# Fitting a nanobody to an anti-sigma factor antagonist

How do you hold a surface that mixes acidic side chains, oily patches and exposed backbone? Charged groups need compensation for the water they lose, hydrophobic groups need a close fit, and backbone needs well-aimed hydrogen bonds. All three problems meet at this site on an anti-sigma factor antagonist from the Bacteroidota/Chlorobiota group. Every structure here is modeled, and every verdict on binding is a prediction from those models, not a measurement.

The target sequence: MAVKTSTLDGGVGLIEVKGSLAGGEETDQLRRAVAGFADRNYDKLIVDLSGVTYMNSTAIGVLVGAHTSYTRKGWKVKLTGLNKNIDSIFVITKLSLVFDVHDSLDEAKVSFT

The starting nanobody: QVQLVESGGGSVQAGGSLRLSCVASGDISSLKIVGWFRQAPGKEREGVAALRLSLGNTYYADSVKGRFTVSLDNAKNTVYLQMNSLKPEDTALYYCAAKVRLSGYYLDPEEYDYWGQGTQVTVSA

In silico complex, binder last:
């Protein structure tokens, strides 16, 4: 499974992503995981990308959509574990202005308290 | 509290090189990004280069790409700016700065929390 979901203390949804997000099934799994937490009214979401080696624009678009949807509701999405290449893309494209990014899952969790 | 101290400024002729140092001290475990900024007389402070401490990624203004390199010596808590092929247009007061958040634009001075006092670089024709 490219995408694994779980819940953390304090009503936080966790999405863990592994491998390459190059479109297709793994990108659809990510989209469904975000929608599933939103449907259950989880107002705090962490997307842990530490297992992700590559992302295409479709996968980035899913994350942007999640951020936009959550922000409209006053809800929070945090990203963590960006690798060097993905971090560069986020900075160059100015997505670092959009997303609340943390170095690790532990730092992302603490940022909610 | 974080304290940043720059050194290594000076005067060189066009085509020359200088290496600036920024030594960080204090509660430095919270720092995420170190940036280099410069301000020429009568101009706004502008971003030159930035280093994402945890990943080692580097970012550069278009005007210095290929000529400047930012690096880290973890053992000395020191960030360097190697400036090669210097031009008169590089003449400015150079500042080291640090930010505690990964969000935001890495070359935007308004995103930075801590600042050094600056070191002068003068490049003559």
């Amino acid at each position: 499974m490219a995408v694994k979901t779980s819940t953390l203390d304090g009503g936080v949804g966790l999405i863990e992503v592994k491998g390459s997000l190059a479109g297709g099934e793994e990108t659809d799994q990510l989209r469904r995981a975000v929608a599933g937490f939103a449907d259950r009214n989880y107002d705090k979401l962490i997307v842990d990308l530490s297992g992700v080696t590559y992302m295409n624009s479709t996968a980035i678009g899913v994350l942007v959509g999640a951020h936009t949807s959550y922000t409209r509701k006053g809800w929070k999405v945090k990203l963590t574990g960006l690798n060097k290449n993905i971090d560069s893309i986020f900075v160059i494209t100015k997505l670092s202005l959009v997303f609340d990014v943390h170095d690790s899952l532990d730092e992302a969790k603490v940022s909610f308290t | 509290q974080v304290q940043l101290v720059e050194s290594g400024g000076g005067s060189v002729q066009a085509g020359g090189s200088l290496r600036l140092s920024c030594v960080a001290s204090g509660d430095i475990s919270s720092l995420k990004i170190v940036g280099w900024f410069r301000q020429a007389p009568g101009k706004e402070r502008e971003g030159v280069a930035a280093l994402r401490l945890s990943l080692g990624n580097t970012y550069y203004a278009d005007s210095v790409k290929g000529r400047f390199t930012v690096s880290l010596d973890n053992a000395k808590n020191t960030v360097y700016l190697q400036m090669n092929s210097l031009k008169p247009e590089d003449t400015a007061l150079y500042y080291c700065a640090a930010k505690v958040r990964l969000s935001g634009y890495y070359l935007d001075p308004e995103e930075y929390d801590y600042w050094g006092q600056g070191t002068q670089v003068t490049v003559s024709a």

Numbering runs sequentially along each chain, without an antibody scheme, and residues belong to the nanobody unless marked as the target's. The contacts come from its three binding loops, CDR1, CDR2 and CDR3. Each variant is built from and compared with the template, the best design so far.

## The loops around the target's acidic residues

What happens with K32T in CDR1 plus L55F and N57F in CDR2? Predicted affinity falls sharply. In the template, K32 forms salt bridges with target D103 and E107, L55 rests against target D87, and N57 hydrogen-bonds to the target's D87, S88 and K84 backbone. The variant has no reliable bound structure. Losing polar partners is a plausible cause, though no single mutation can be blamed.

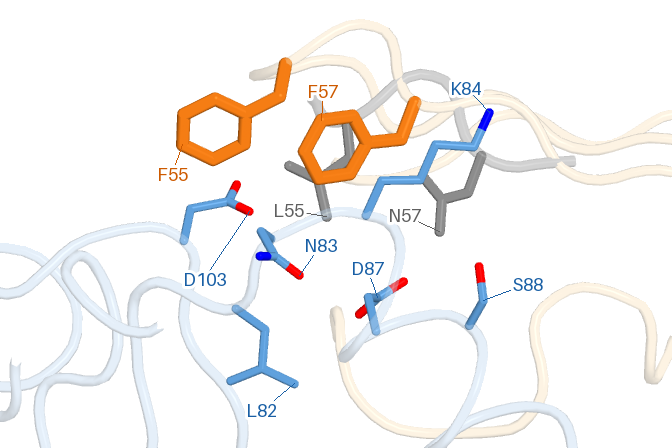
N57F and L55F near target K84, D87 and S88, with old side chains gray, new ones orange and target residues blue. The close-ups each come from a single predicted structure, whose polar contacts are dashed; a bond that most other predictions lack is treated as absent in the text.

How does N57T fare alongside L102Y in CDR3? The pair ranks far lower. Threonine may not reach N57's partners, while tyrosine puts a large ring where leucine fits against target V101, H102 and D103. Both explanations are guesses, since the new complex is uncertain.

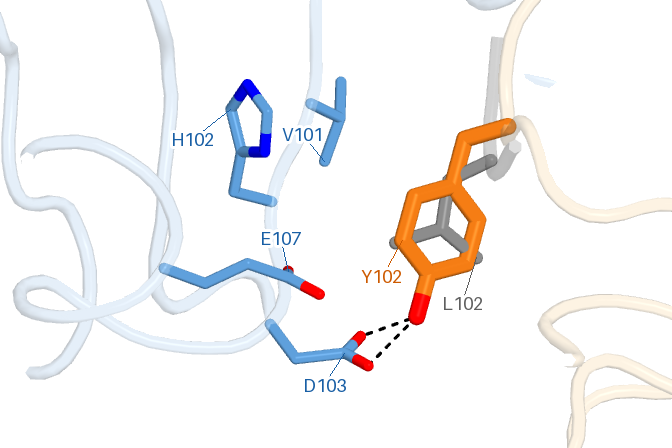
L102Y beside target V101, H102 and D103.

What about L55D, L102W and S103L together? They are predicted to weaken binding greatly, and the model cannot place the variant with confidence. Aspartate would bring negative charge toward target D87, tryptophan adds bulk beside the target's strand, and leucine lacks the hydroxyl that S103 offers the backbone of target F99.

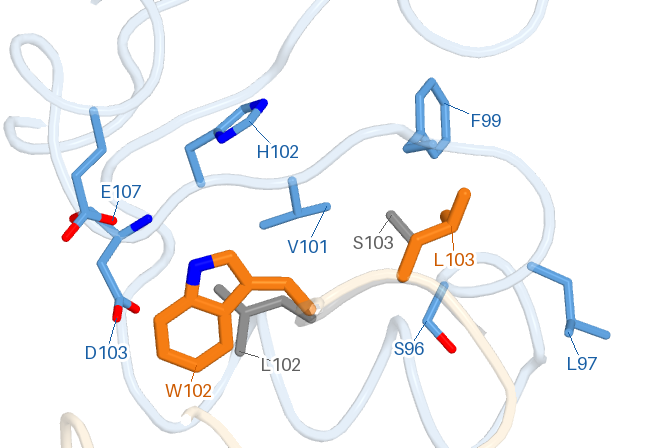
S103L and L102W, laid onto the template's pose, near target F99, V101 and H102.

## CDR2 beside the target's helix and aspartates

Does Y59N alone make a difference? Yes, predicted affinity drops steeply. Y59 lies against S88 and V91 on a target helix and hydrogen-bonds to target D87. Asparagine can also form hydrogen bonds, but probably lacks the reach and surface to replace the ring. Its own contacts are unresolved.

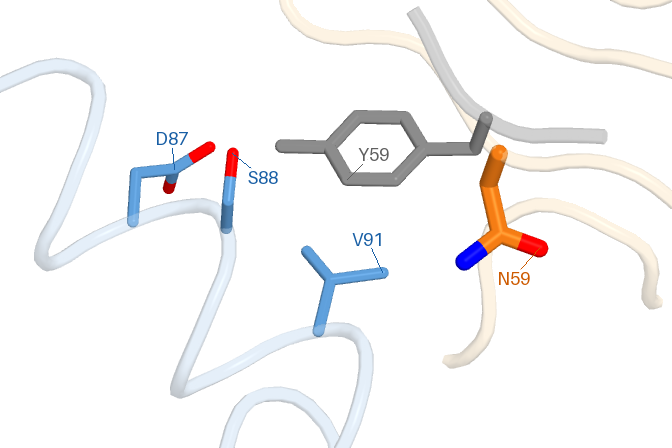
Y59N with target D87, S88 and V91.

What does S54D do? It is predicted to be very harmful. S54 donates a hydrogen bond to target D103, and aspartate would put a second negative charge there. Repulsion is the natural inference, although no dependable structure confirms it.

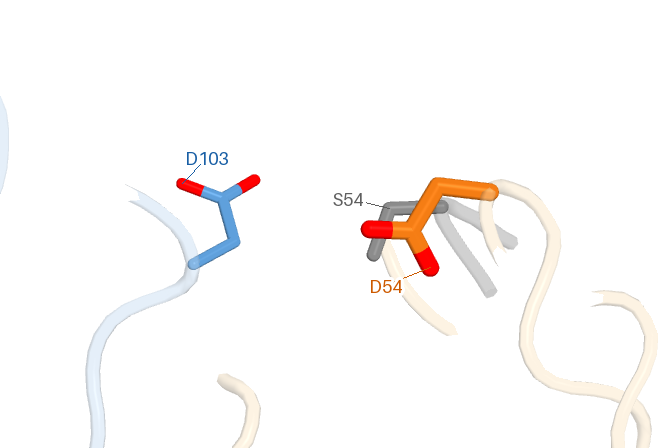
S54D next to target D103.

And Y59R, which brings a positive charge near target D87? This variant ranks far lower, with no settled binding geometry. Arginine is long and donates hydrogen bonds, but its flexible chain may be a poor substitute for a flat ring against target V91.

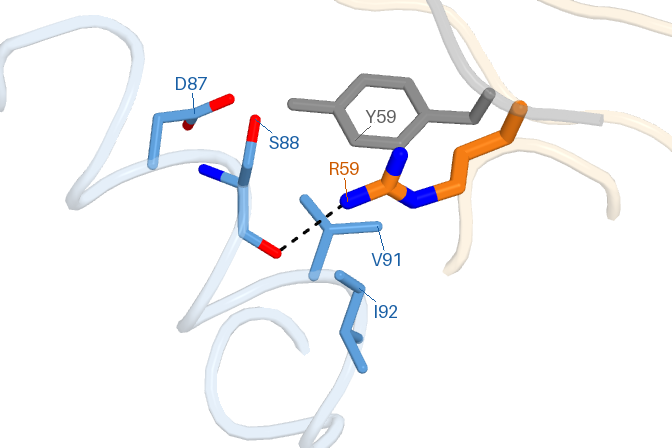
Y59R near target D87, S88, V91 and I92.

## Between the target's strand and helices

Does L102I, which only moves a methyl branch, matter? Predicted affinity rises, and this variant becomes the template. Isoleucine touches the same target residues as leucine: V101, H102 and D103. Elsewhere, N57 loses its hydrogen bonds to target D87 and S88. The new shape may suit the strand better, but the contacts alone do not explain the gain.

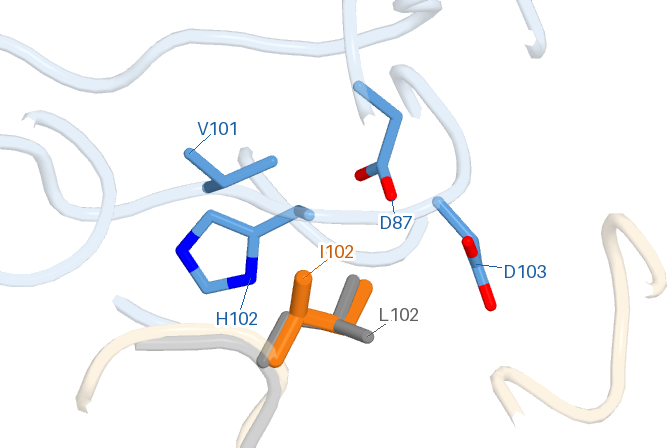
L102I alongside target V101, H102 and D103.

How does the template respond to R52Y with Y59L? The two are predicted to diminish binding severely, leaving its geometry in doubt. R52 forms salt bridges with both D87 and D103 of the target, which neutral tyrosine cannot do. Leucine also gives up Y59's ring and hydroxyl at the target helix.

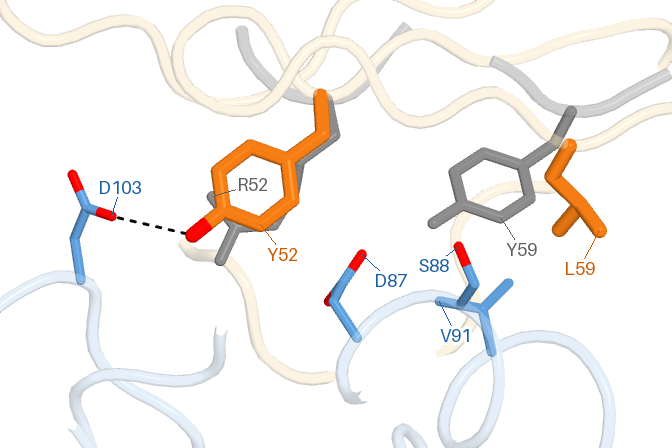
R52Y and Y59L with target D87, S88, V91 and D103.

What comes of G104Y in CDR3? Predicted affinity falls a long way. G104 uses its backbone to hydrogen-bond with target S96, an approach that may depend on having no side chain. Tyrosine could crowd the site or reshape the loop, but the modeled complex is too uncertain to tell.

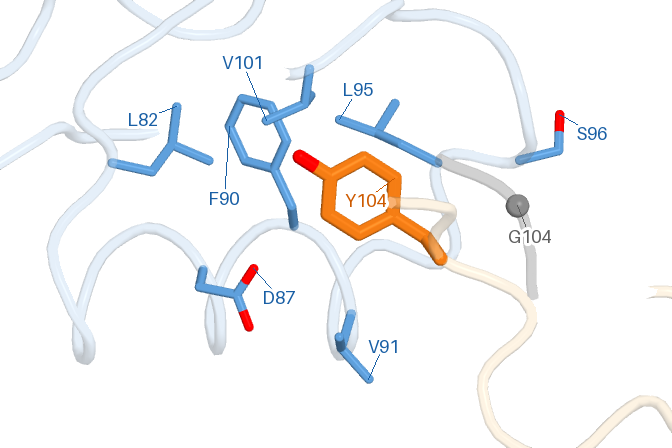
G104Y among target F90, V91, L95 and S96.

Where do L55S, N57M and Y59K leave the design? It ranks far below the template, without a trustworthy bound model. Serine offers less surface to target D87, methionine cannot reproduce N57's hydrogen bond to the backbone of target K84, and lysine removes the ring beside target V91. Any of these could contribute.

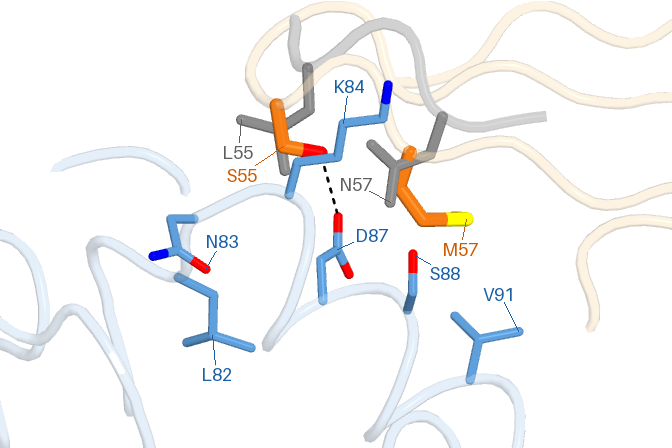
N57M and L55S near target K84, D87 and S88.

What if S54Y accompanies I102H? A large loss of affinity is predicted. Small S54, bonded to target D103, becomes a bulky aromatic, while hydrophobic I102 becomes a polar ring beside the same target strand. Crowding is conceivable, though the new contacts cannot be established.

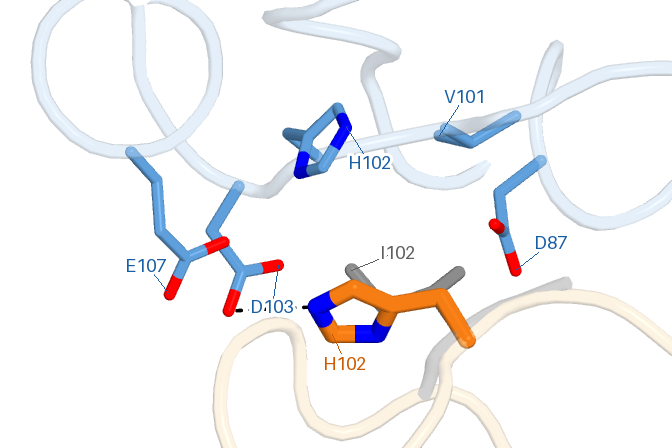
I102H beside target V101, H102 and D103.

How about the small step of G104S? It ranks lower, though less drastically than G104Y. Serine keeps the backbone-to-backbone hydrogen bond with target S96 but loses glycine's additional bond to that residue, while N57 regains its bond to target S88. Together, these two variants suggest that glycine's size or flexibility suits this spot.

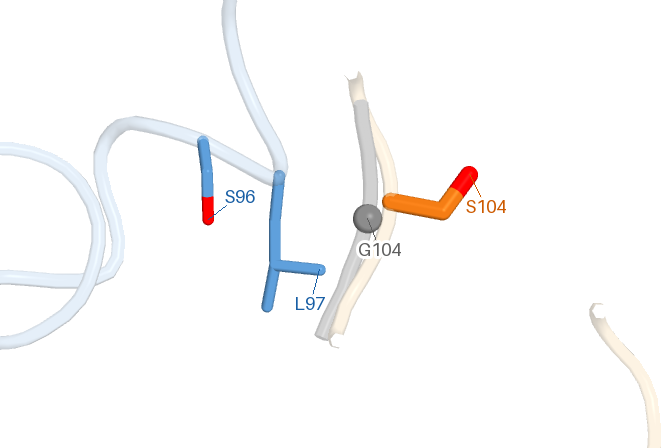
G104S with target S96 and L97.

What does R52Y do on its own? It is predicted to weaken binding greatly, and no clear docking arrangement emerges. With Y59 intact, the loss traces to replacing arginine, most likely because target D87 and D103 lose a shared positive partner.

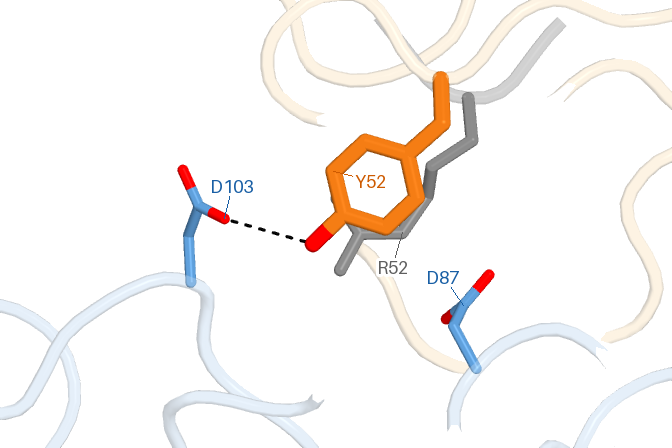
R52Y near target D87 and D103.

## CDR3 along the target's hydrophobic patch and backbone

What follows from Y105P and Y106V? The pair is predicted to boost binding and joins L102I in the template. Y105 only grazes target L97, whereas proline sits against it, and valine preserves Y106's contact with target V91. Y59's hydrogen bond to target D87 disappears, as does G104's additional bond to target S96. Compact side chains may fit this oily patch better, but neither mutation is isolated.

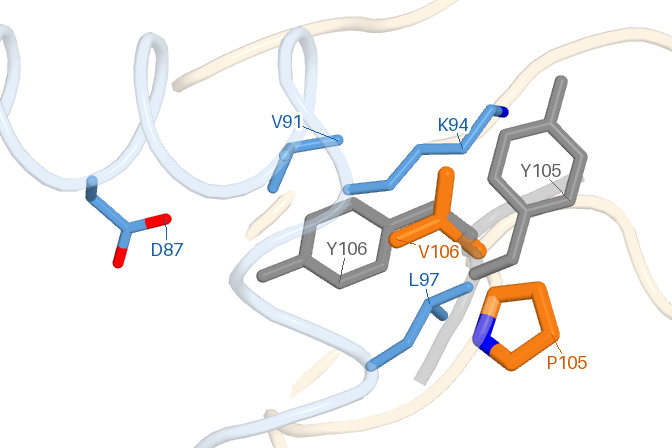
Y105P and Y106V by target V91, K94 and L97.

How does S103Y, which keeps a hydroxyl, compare? Predicted affinity plunges. In the current template, S103 hydrogen-bonds to the backbone of target F99 and V101. Tyrosine carries its hydroxyl much farther out, probably too far for those bonds, and the variant finds no convincing placement.

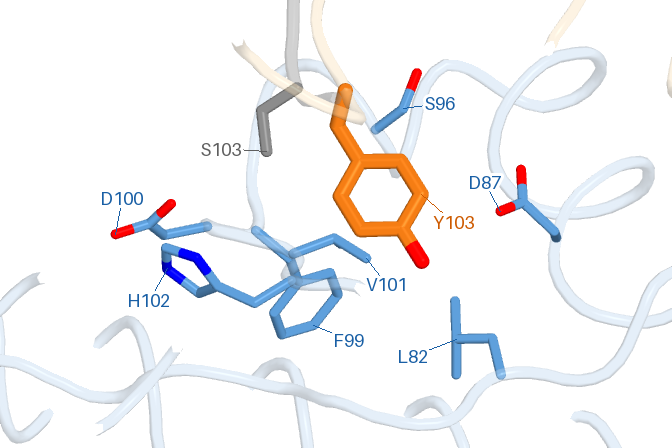
S103Y, laid onto the template's pose, near target F99, D100 and V101.

What about Y59W combined with S103I? This is predicted to be very harmful, and the resulting structure is unreliable. Isoleucine's side chain cannot hydrogen-bond to the target backbone as serine's does, and tryptophan may be too broad for Y59's place against target V91. Their effects cannot be separated.

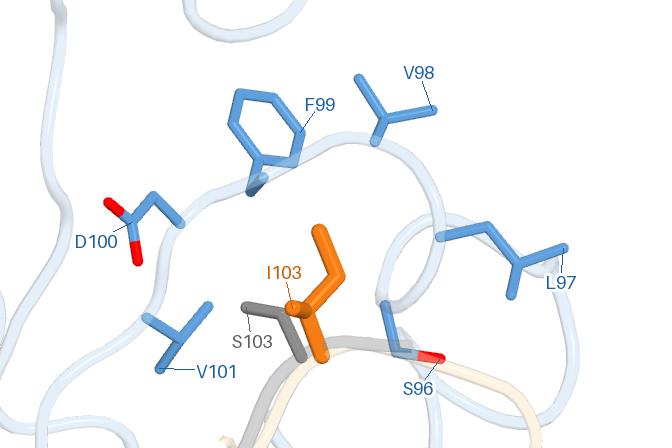
S103I beside target F99, D100 and V101.

## CDR2 near target K84 and D103

Does L55V, one carbon shorter, change much? Yes, it ranks far lower. Leucine contacts target D87, while valine leans on target K84 instead, and V106 loses touch with target V91. N57 regains hydrogen bonds to target D87 and S88, and Y59 to target D87. Those bonds apparently cannot offset the altered packing.

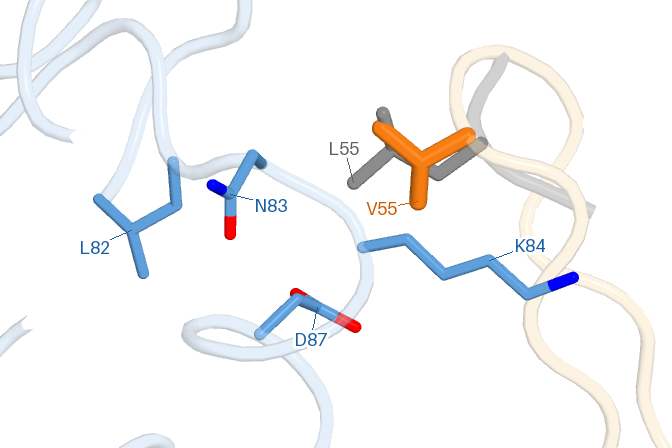
L55V with target K84 and D87.

How do S54R, L55G and I102V perform together? They are predicted to diminish binding sharply. Arginine could in principle replace serine's hydrogen bond to target D103 with a salt bridge, but the other mutations remove surface that meets the target's D87 and strand. Without a credible complex, the cause stays open.

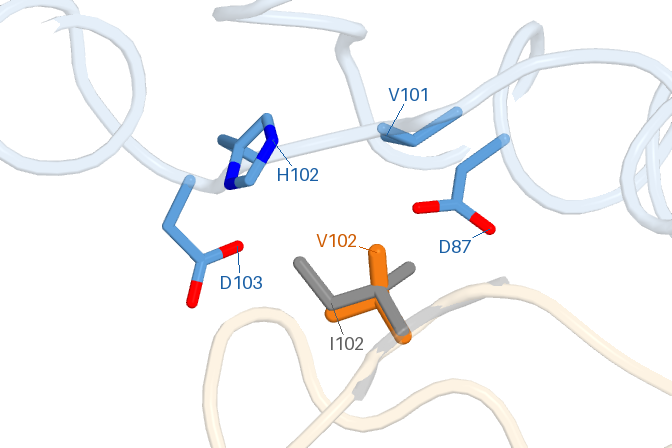
I102V, laid onto the template's pose, beside target V101, H102 and D103.

And S54L, G56D and P105T? They are predicted to strengthen binding, and all three enter the template. Leucine trades serine's hydrogen bond for packing against target D103. D56, like the glycine before it, only brushes target K84. Threonine keeps proline's contact with target L97, and G104 recovers its additional bond to target S96. The credit cannot be divided, but S54's hydrogen bond appears dispensable in this combination.

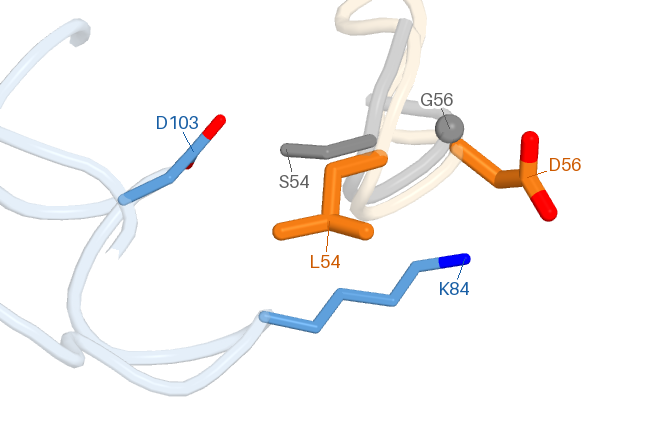
S54L and G56D near target K84 and D103.

## The interface as a whole

The best design carries S54L, G56D, L102I, Y105T and Y106V. It ranks far higher than the starting nanobody, and its interface is modeled with confidence.

Its sequence: QVQLVESGGGSVQAGGSLRLSCVASGDISSLKIVGWFRQAPGKEREGVAALRLLLDNTYYADSVKGRFTVSLDNAKNTVYLQMNSLKPEDTALYYCAAKVRISGTVLDPEEYDYWGQGTQVTVSA

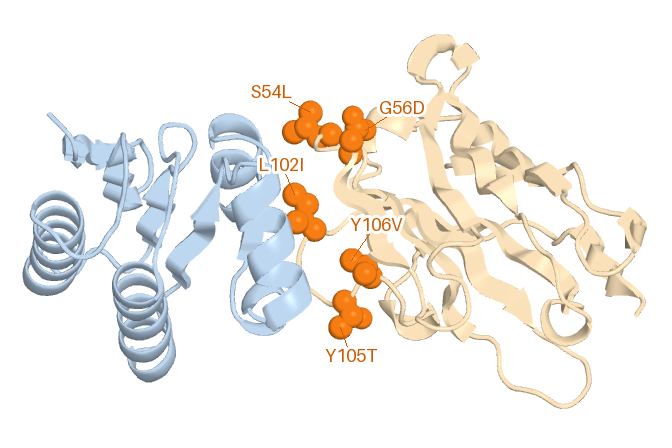
The final complex, with the target pale blue, the nanobody pale orange and side chains that differ from the start as orange spheres.

What does this target want from a binder? The predictions favor positive charge facing its acidic residues: R52 between target D87 and D103, and K32 beside target D103 and E107. They also retain N57 against the backbone of target K84. The case for R52 is firmest, since K32 and N57 change only alongside other positions.

Around these polar contacts, the predictions favor particular shapes: leucine at 55, tyrosine at 59 and isoleucine at 102, with leucine accepted at 54. In CDR3, they favor small S103 and G104 for bonding to the target backbone, followed by compact residues at 105 and 106 against target L97 and V91.

They argue against an acid at 54, bulk at 103 or 104, shortening L55, and replacing R52 or Y59. Extra hydrogen bonds alone are a poor guide to predicted affinity here, where side-chain fit appears to matter at least as much.